A tyrosine sits on a loop of bacterial adenine phosphoribosyltransferase, an aromatic ring in a neighborhood of acidic, basic and greasy side chains. This enzyme, which recycles adenine into AMP, is our target, and the binder is a 69-residue miniprotein with two helices. Every structure and outcome here is a computer prediction, untested at the bench.

The target sequence: MDLKSLIRDIPDFPKPGIMFRDITTLLRDRDGLRYTIDLLQQKCHEANLTVDYVVGMESRGFIFGTPLAYKLDAGFIPVRKPGKLPAAVHSVEYQLEYGTDCLEIHQDALPVGSKVLIVDDLIATGGTAVATAKLLQKVGCELVGFGFIIELRDLNGRRHLPNVPIISLVEY

The starting binder: GRTLEQVGLMYMHVQYQYMYDYDDKQEAAAAYDGGDARLKAVIEENETKMAILKEALEELMAEHDRLSQ

This is the structural model for those sequences.
Amino acid sequence: MDLKSLIRDIPDFPKPGIMFRDITTLLRDRDGLRYTIDLLQQKCHEANLTVDYVVGMESRGFIFGTPLAYKLDAGFIPVRKPGKLPAAVHSVEYQLEYGTDCLEIHQDALPVGSKVLIVDDLIATGGTAVATAKLLQKVGCELVGFGFIIELRDLNGRRHLPNVPIISLVEY
Amino acid sequence: GRTLEQVGLMYMHVQYQYMYDYDDKQEAAAAYDGGDARLKAVIEENETKMAILKEALEELMAEHDRLSQ
């Protein structure tokens, strides 16, 4: 199955000269969605990853992280923007290419020493993924890898990530 | 200098960030009744982030246009 063929290219959106990569056509395709999750699981097994929890970043990381956690027989933990989680949090502020942002995780989200896979739909400059990895260090868990559906290869975000396996299914 | 493709990819990435901050602001604004200092702070923070991203989008589009010629 060719995942790129299920990701709709929208030329000149939102402005002339820009190519938008629309994943909604992948998500609505029952075979495409199943294949995406199965391929992520397969890549985790090929990398010999042991995963106790999948950590998904708000909000598109939830879409892929939750079904992957189910397939891996693992728990799922959300990482969210400030003020969204209802209990005590750890937080991290980080620099983006343009501006700053902040992410939060519950202080009691998972046991110390748990093996964690970070999942998002897309990696670009890597800033959000690096910040999530730092946040997990505050919790005291073991980061075993990253999983992404899309990698924007020429932005080279992977160079900033810790030295663990990095799974990406489709490159632009 | 960046290539035309790199500028286009960065524009798409920054546009995603702008859309996300816009949606978060709109959610807080819909809940805001004038007295909730936390919701007001969320609205203001996202407005600030959106302004930075809007300037970045304008600069990226100008660079994209220049490289396309």

Each trial mutates the working design, meaning the best binder so far. The first makes M12S and Y20D on helix 1. The starting binder can't be placed reliably on the target, so what Met12 and Tyr20 touch is unknown. The pair seems not to matter for predicted binding. With smaller, more polar side chains the placement remains uncertain, and we keep the start.

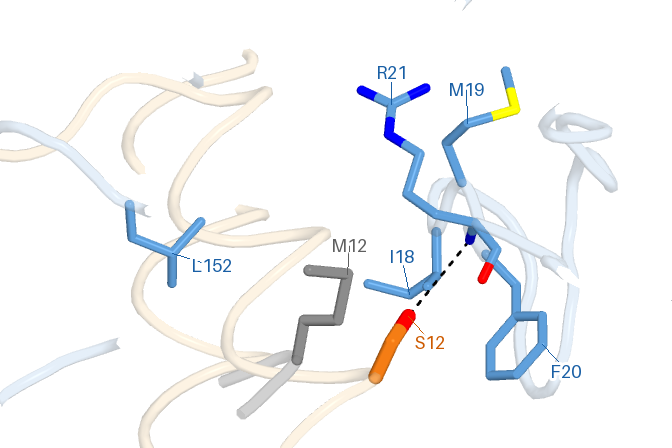
M12S, with the old side chain in gray, the new one in orange, and target residues including Phe20 and Leu152 in blue. Throughout, dashed lines are the polar contacts of just the one model drawn; the discussion ignores those that don't recur across predictions.

Next, Q15S shortens a side chain on helix 1 and K49E reverses a charge on helix 2, again with no known contacts. Per the model, they probably lower affinity. There is no trustworthy structure to say why, and both are dropped.

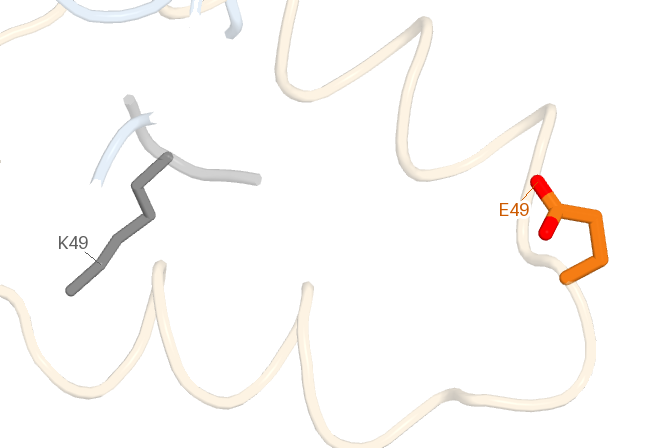
K49E in overlaid binders, with no target residue near enough to draw.

Q6L and Q17Y trade two helix 1 glutamines, partners unknown, for greasier residues. The computed binding call is a loss. This variant also lacks a dependable pose, and the glutamines stay.

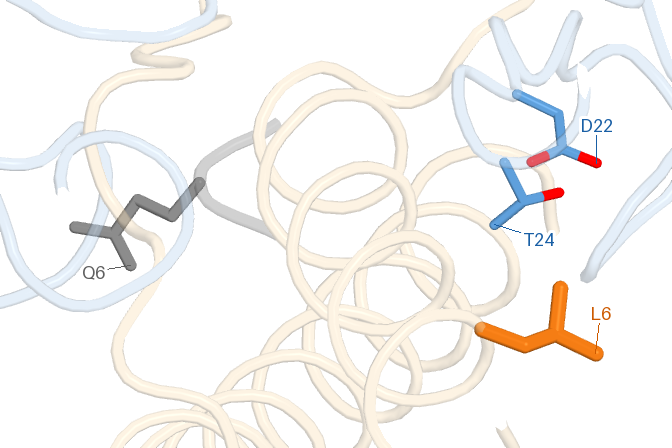
Q6L in overlaid binders, beside target Asp22 and Thr24.

A29V adds bulk to helix 1 while I52A removes it from helix 2, at positions whose contacts are likewise unresolved. In simulations, the variant is predicted to bind less favorably than the working design. The cause is unclear, and neither mutation is kept.

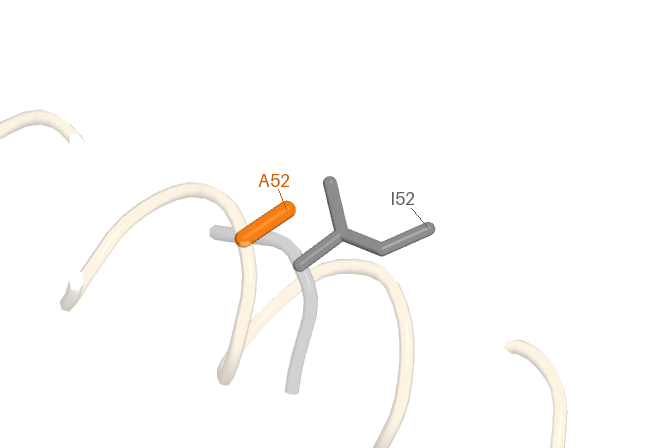
I52A in overlaid binders, with no target residue within drawing range.

Y16R replaces a helix 1 tyrosine, which has no assignable partner, with a long, positively charged arginine. The modelled complex is likely far tighter, and this becomes the working design. The binder now has a well-defined pose, in which Arg16 forms a salt bridge with target Asp121 and lies against target Leu122 and Arg60. Pairing with the aspartate, which tyrosine cannot do by charge, plausibly anchors the helix and outweighs any repulsion from Arg60.

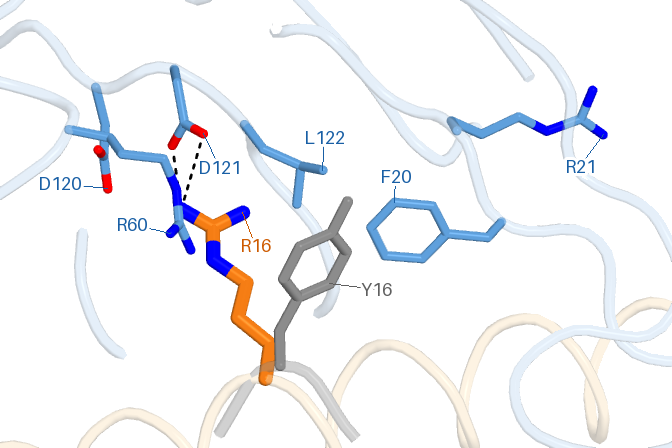
Y16R among target Arg60, Asp121 and Leu122.

L53V and L60A shrink two helix 2 leucines. Leu60 rests on target Tyr98, the loop tyrosine we began with, while Leu53 only grazes it. The pair seems to hurt predicted binding badly and is discarded. The binder no longer settles reliably, which suggests that hydrophobic cover for the ring matters, although the leucines may also support the binder's own fold.

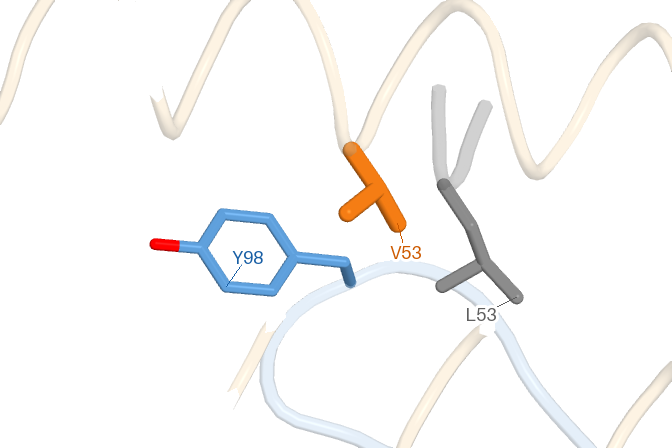
L53V in overlaid binders, next to target Tyr98.

Q15Y and Y20D come next. Gln15 has no consistent partner, and Tyr20 leans on target Glu58 and Lys81. Per the model, the mutations probably boost affinity, and both are carried forward. Tyr15 meets target Pro14, a classic ring-on-proline pairing. Asp20 forms a salt bridge with target Arg60, perhaps easing the crowding of positive charge around the binder's Arg16. Binder Asp24 also pairs with target Lys81, though it nears the like-charged Glu58. We can't divide the credit, but Y20D showed no benefit alongside M12S earlier, so any value it has may depend on an already anchored helix.

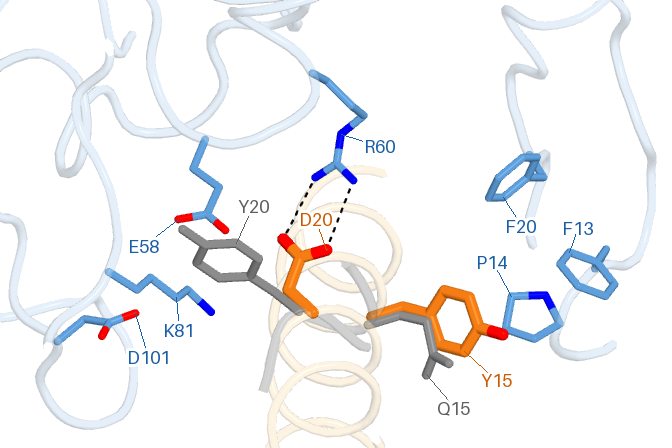
Y20D and Q15Y with target Pro14, Glu58, Arg60 and Lys81.

M12A and Y15S trim binder Met12, which touches target Ile18 and Phe20, and the new tyrosine on Pro14. The predicted binding call is a loss, so both larger residues stay. Ser15 still reaches Pro14, but Ala12 merely brushes target Ile18 and Met19. Elsewhere, binder His13 loses a hydrogen bond to target Thr125, and binder Leu53 leaves Tyr98. Small side chains probably bury too little of this nonpolar patch.

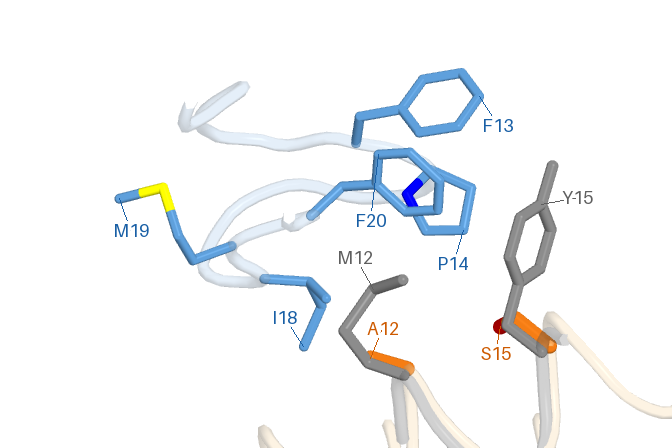
M12A and Y15S facing target Pro14, Ile18, Met19 and Phe20.

V42R and E45R put arginines at two helix 2 positions that make no lasting contact with the target. This variant is predicted to bind more favorably, and it becomes the working design. Arg45 lies against target Pro82 and hydrogen-bonds to its backbone, while Arg42 runs alongside target Lys84 despite their shared charge. Arginine's length may be what brings this loop within reach. Helix 1 adjusts too: Tyr15 adds target Phe13 and Phe20, Met12 trades target Ile18 for Leu152, and Asp24 loses both its Lys81 salt bridge and its awkward approach to Glu58.

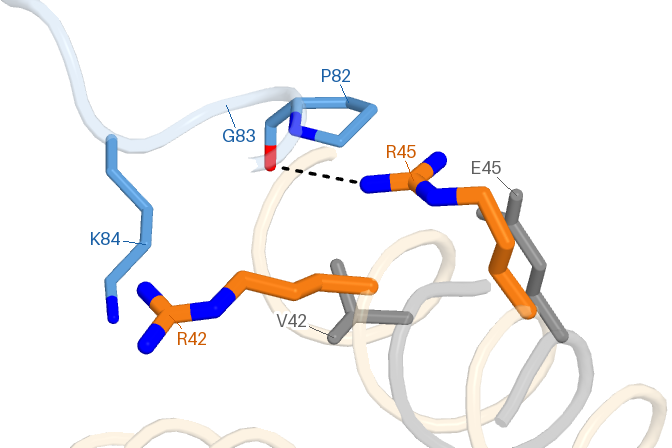
V42R and E45R beside target Pro82, Gly83 and Lys84.

R38Y and K49Q remove two positive charges from helix 2. Arg38 has no regular partner, while Lys49 forms a salt bridge with target Asp101, close to target Lys81. The mutations seem to hurt predicted binding and are left behind. Gln49 hydrogen-bonds to the backbone of target Thr100, and binder Met61 picks up target Ile18. These may be poor substitutes for the charge pair, though R38Y could contribute.

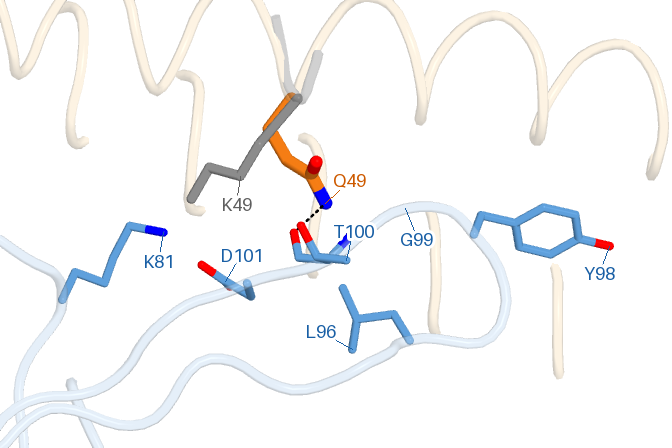
K49Q near target Lys81, Thr100 and Asp101.

R38W changes the same unengaged arginine, and A56I enlarges a binder alanine sitting against target Tyr98. Per the model, the pair probably lowers affinity sharply, and neither is kept. Trp38 finds no stable partner. Ile56 still touches Tyr98, but the binder's Ile52 and Leu60 both lose it, as if the branched side chain were propping the helix away from the ring. An indirect effect of the tryptophan remains possible.

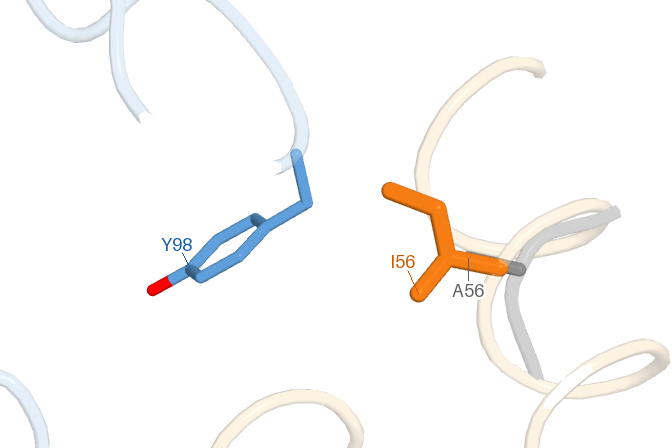
A56I against target Tyr98.

L4K alters a binder leucine with no persistent contact, and H13Y enlarges a histidine that touches target Ala124. The modelled complex is likely no tighter or looser, so the working design stands. Lys4 stays unengaged, while Tyr13 reaches target Leu122 as well as Ala124. The extra contact apparently buys little.

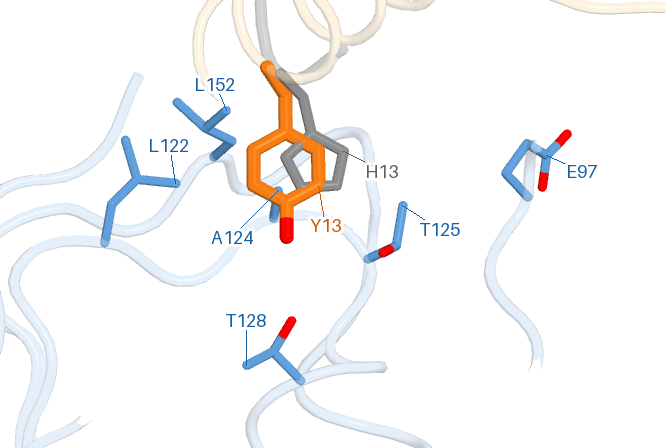
H13Y with target Leu122, Ala124 and Thr125.

K49I removes the binder lysine paired with target Asp101, and I52M replaces an isoleucine lying across target Tyr98 and Gly99. The computed call is a loss of binding, and both are set aside. Ile49 only skims target Thr100 and Asp101, and Met52 keeps Gly99 but not Tyr98. Either the missing salt bridge or the reduced cover on the ring could be responsible.

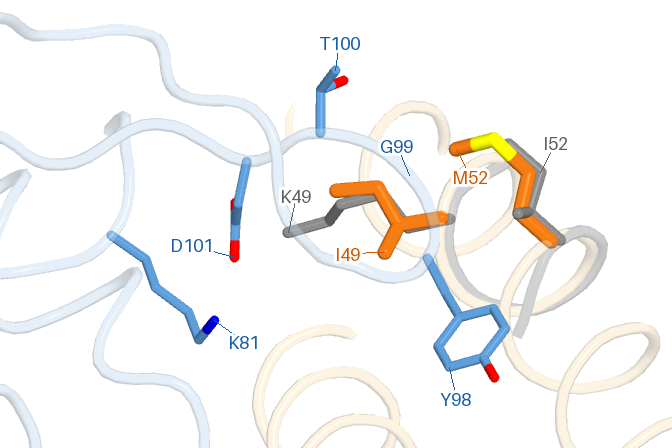
K49I and I52M along target Tyr98, Gly99, Thr100 and Asp101.

Now H13Y is made alone, again replacing the histidine on target Ala124. From simulations, it is expected to bind about as favorably as the working design and is not adopted. Tyr13 once more adds target Leu122, while binder Arg45 loses its hydrogen bond to Pro82. The matching outcomes suggest that L4K was not masking a benefit.

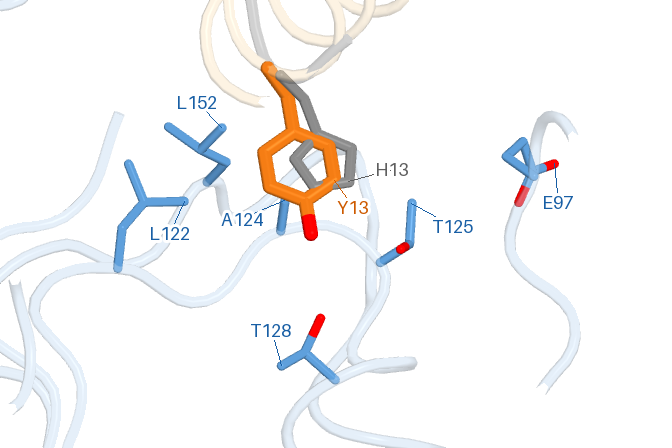
H13Y on its own, near target Glu97, Leu122 and Ala124.

L60M swaps a binder leucine on target Tyr98 for a more flexible side chain of similar size. The predicted complex is likely no different in strength, and leucine stays. Met60 keeps the contact, so comparable hydrophobic bulk may be all this position needs.

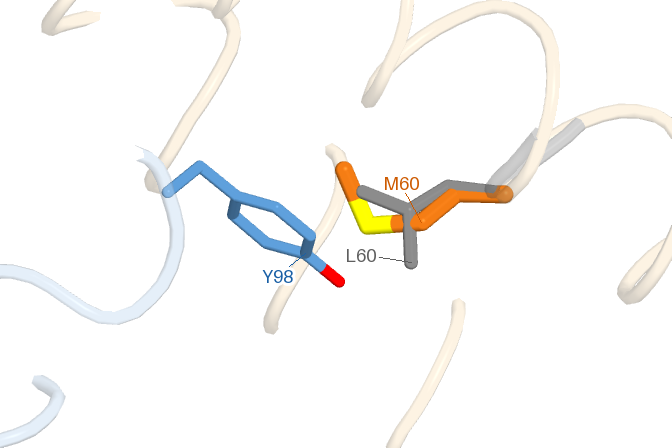
L60M beside target Tyr98.

E5R reverses the charge of binder Glu5, which sits close to the similarly negative target Asp154. It seems not to matter for predicted binding and is not retained. Arg5 forms a salt bridge with Asp154 and a hydrogen bond to the backbone of target Tyr172, so the contacts alone don't explain the tie. Water may screen these charges near the helix's end.

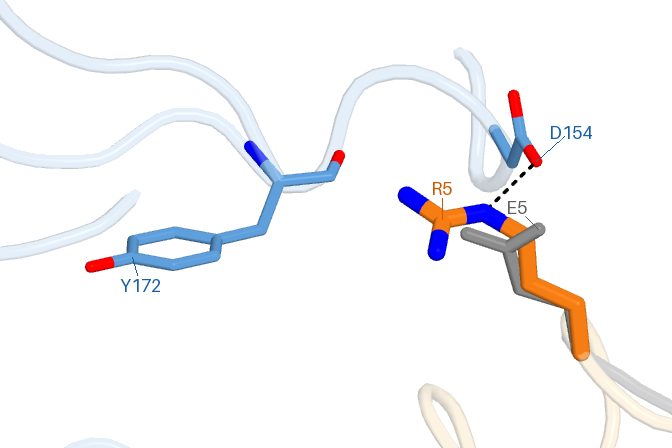
E5R with target Asp154 and Tyr172.

The best design overall comes from the ninth trial and carries Q15Y, Y16R, Y20D, V42R and E45R. It is predicted to bind far better than the start, with a confidently modelled interface.

Its sequence: GRTLEQVGLMYMHVYRQYMDDYDDKQEAAAAYDGGDARLKARIERNETKMAILKEALEELMAEHDRLSQ

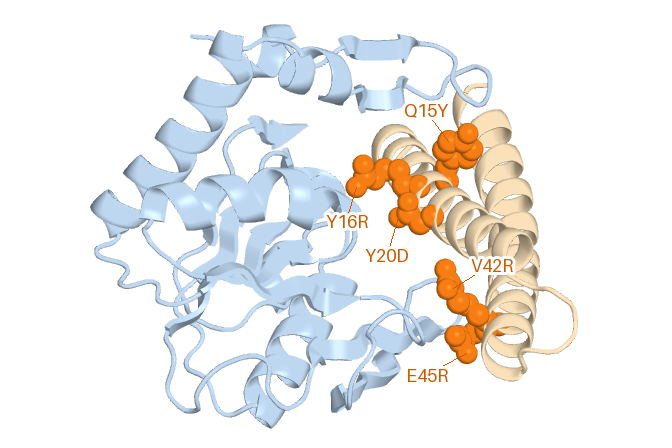
The whole final complex, with the target in pale blue, the binder in pale orange and side chains that differ from the start as orange spheres.

So what does this target want? Above all, the predictions favor arginine at binder position 16, reaching target Asp121, the only mutation to bring a large gain on its own. Around it they favor aspartate at 20 for target Arg60, lysine at 49 for target Asp101, and arginines at 42 and 45 for the target's Pro82 to Lys84 loop. Those preferences come from paired mutations, so each is less certain.

They also favor covering two nonpolar surfaces. Methionine at 12 and tyrosine at 15 suit the target's Phe13, Pro14 and Phe20 patch. Target Tyr98 appears to want a cradle, with isoleucine at 52, a small alanine at 56, and leucine or methionine at 60. The models argue against shrinking the large hydrophobic residues, crowding position 56 or giving up the charge at 49. They are indifferent to the added contacts tried at 5 and 13, where a busier interface brings no better predicted binding.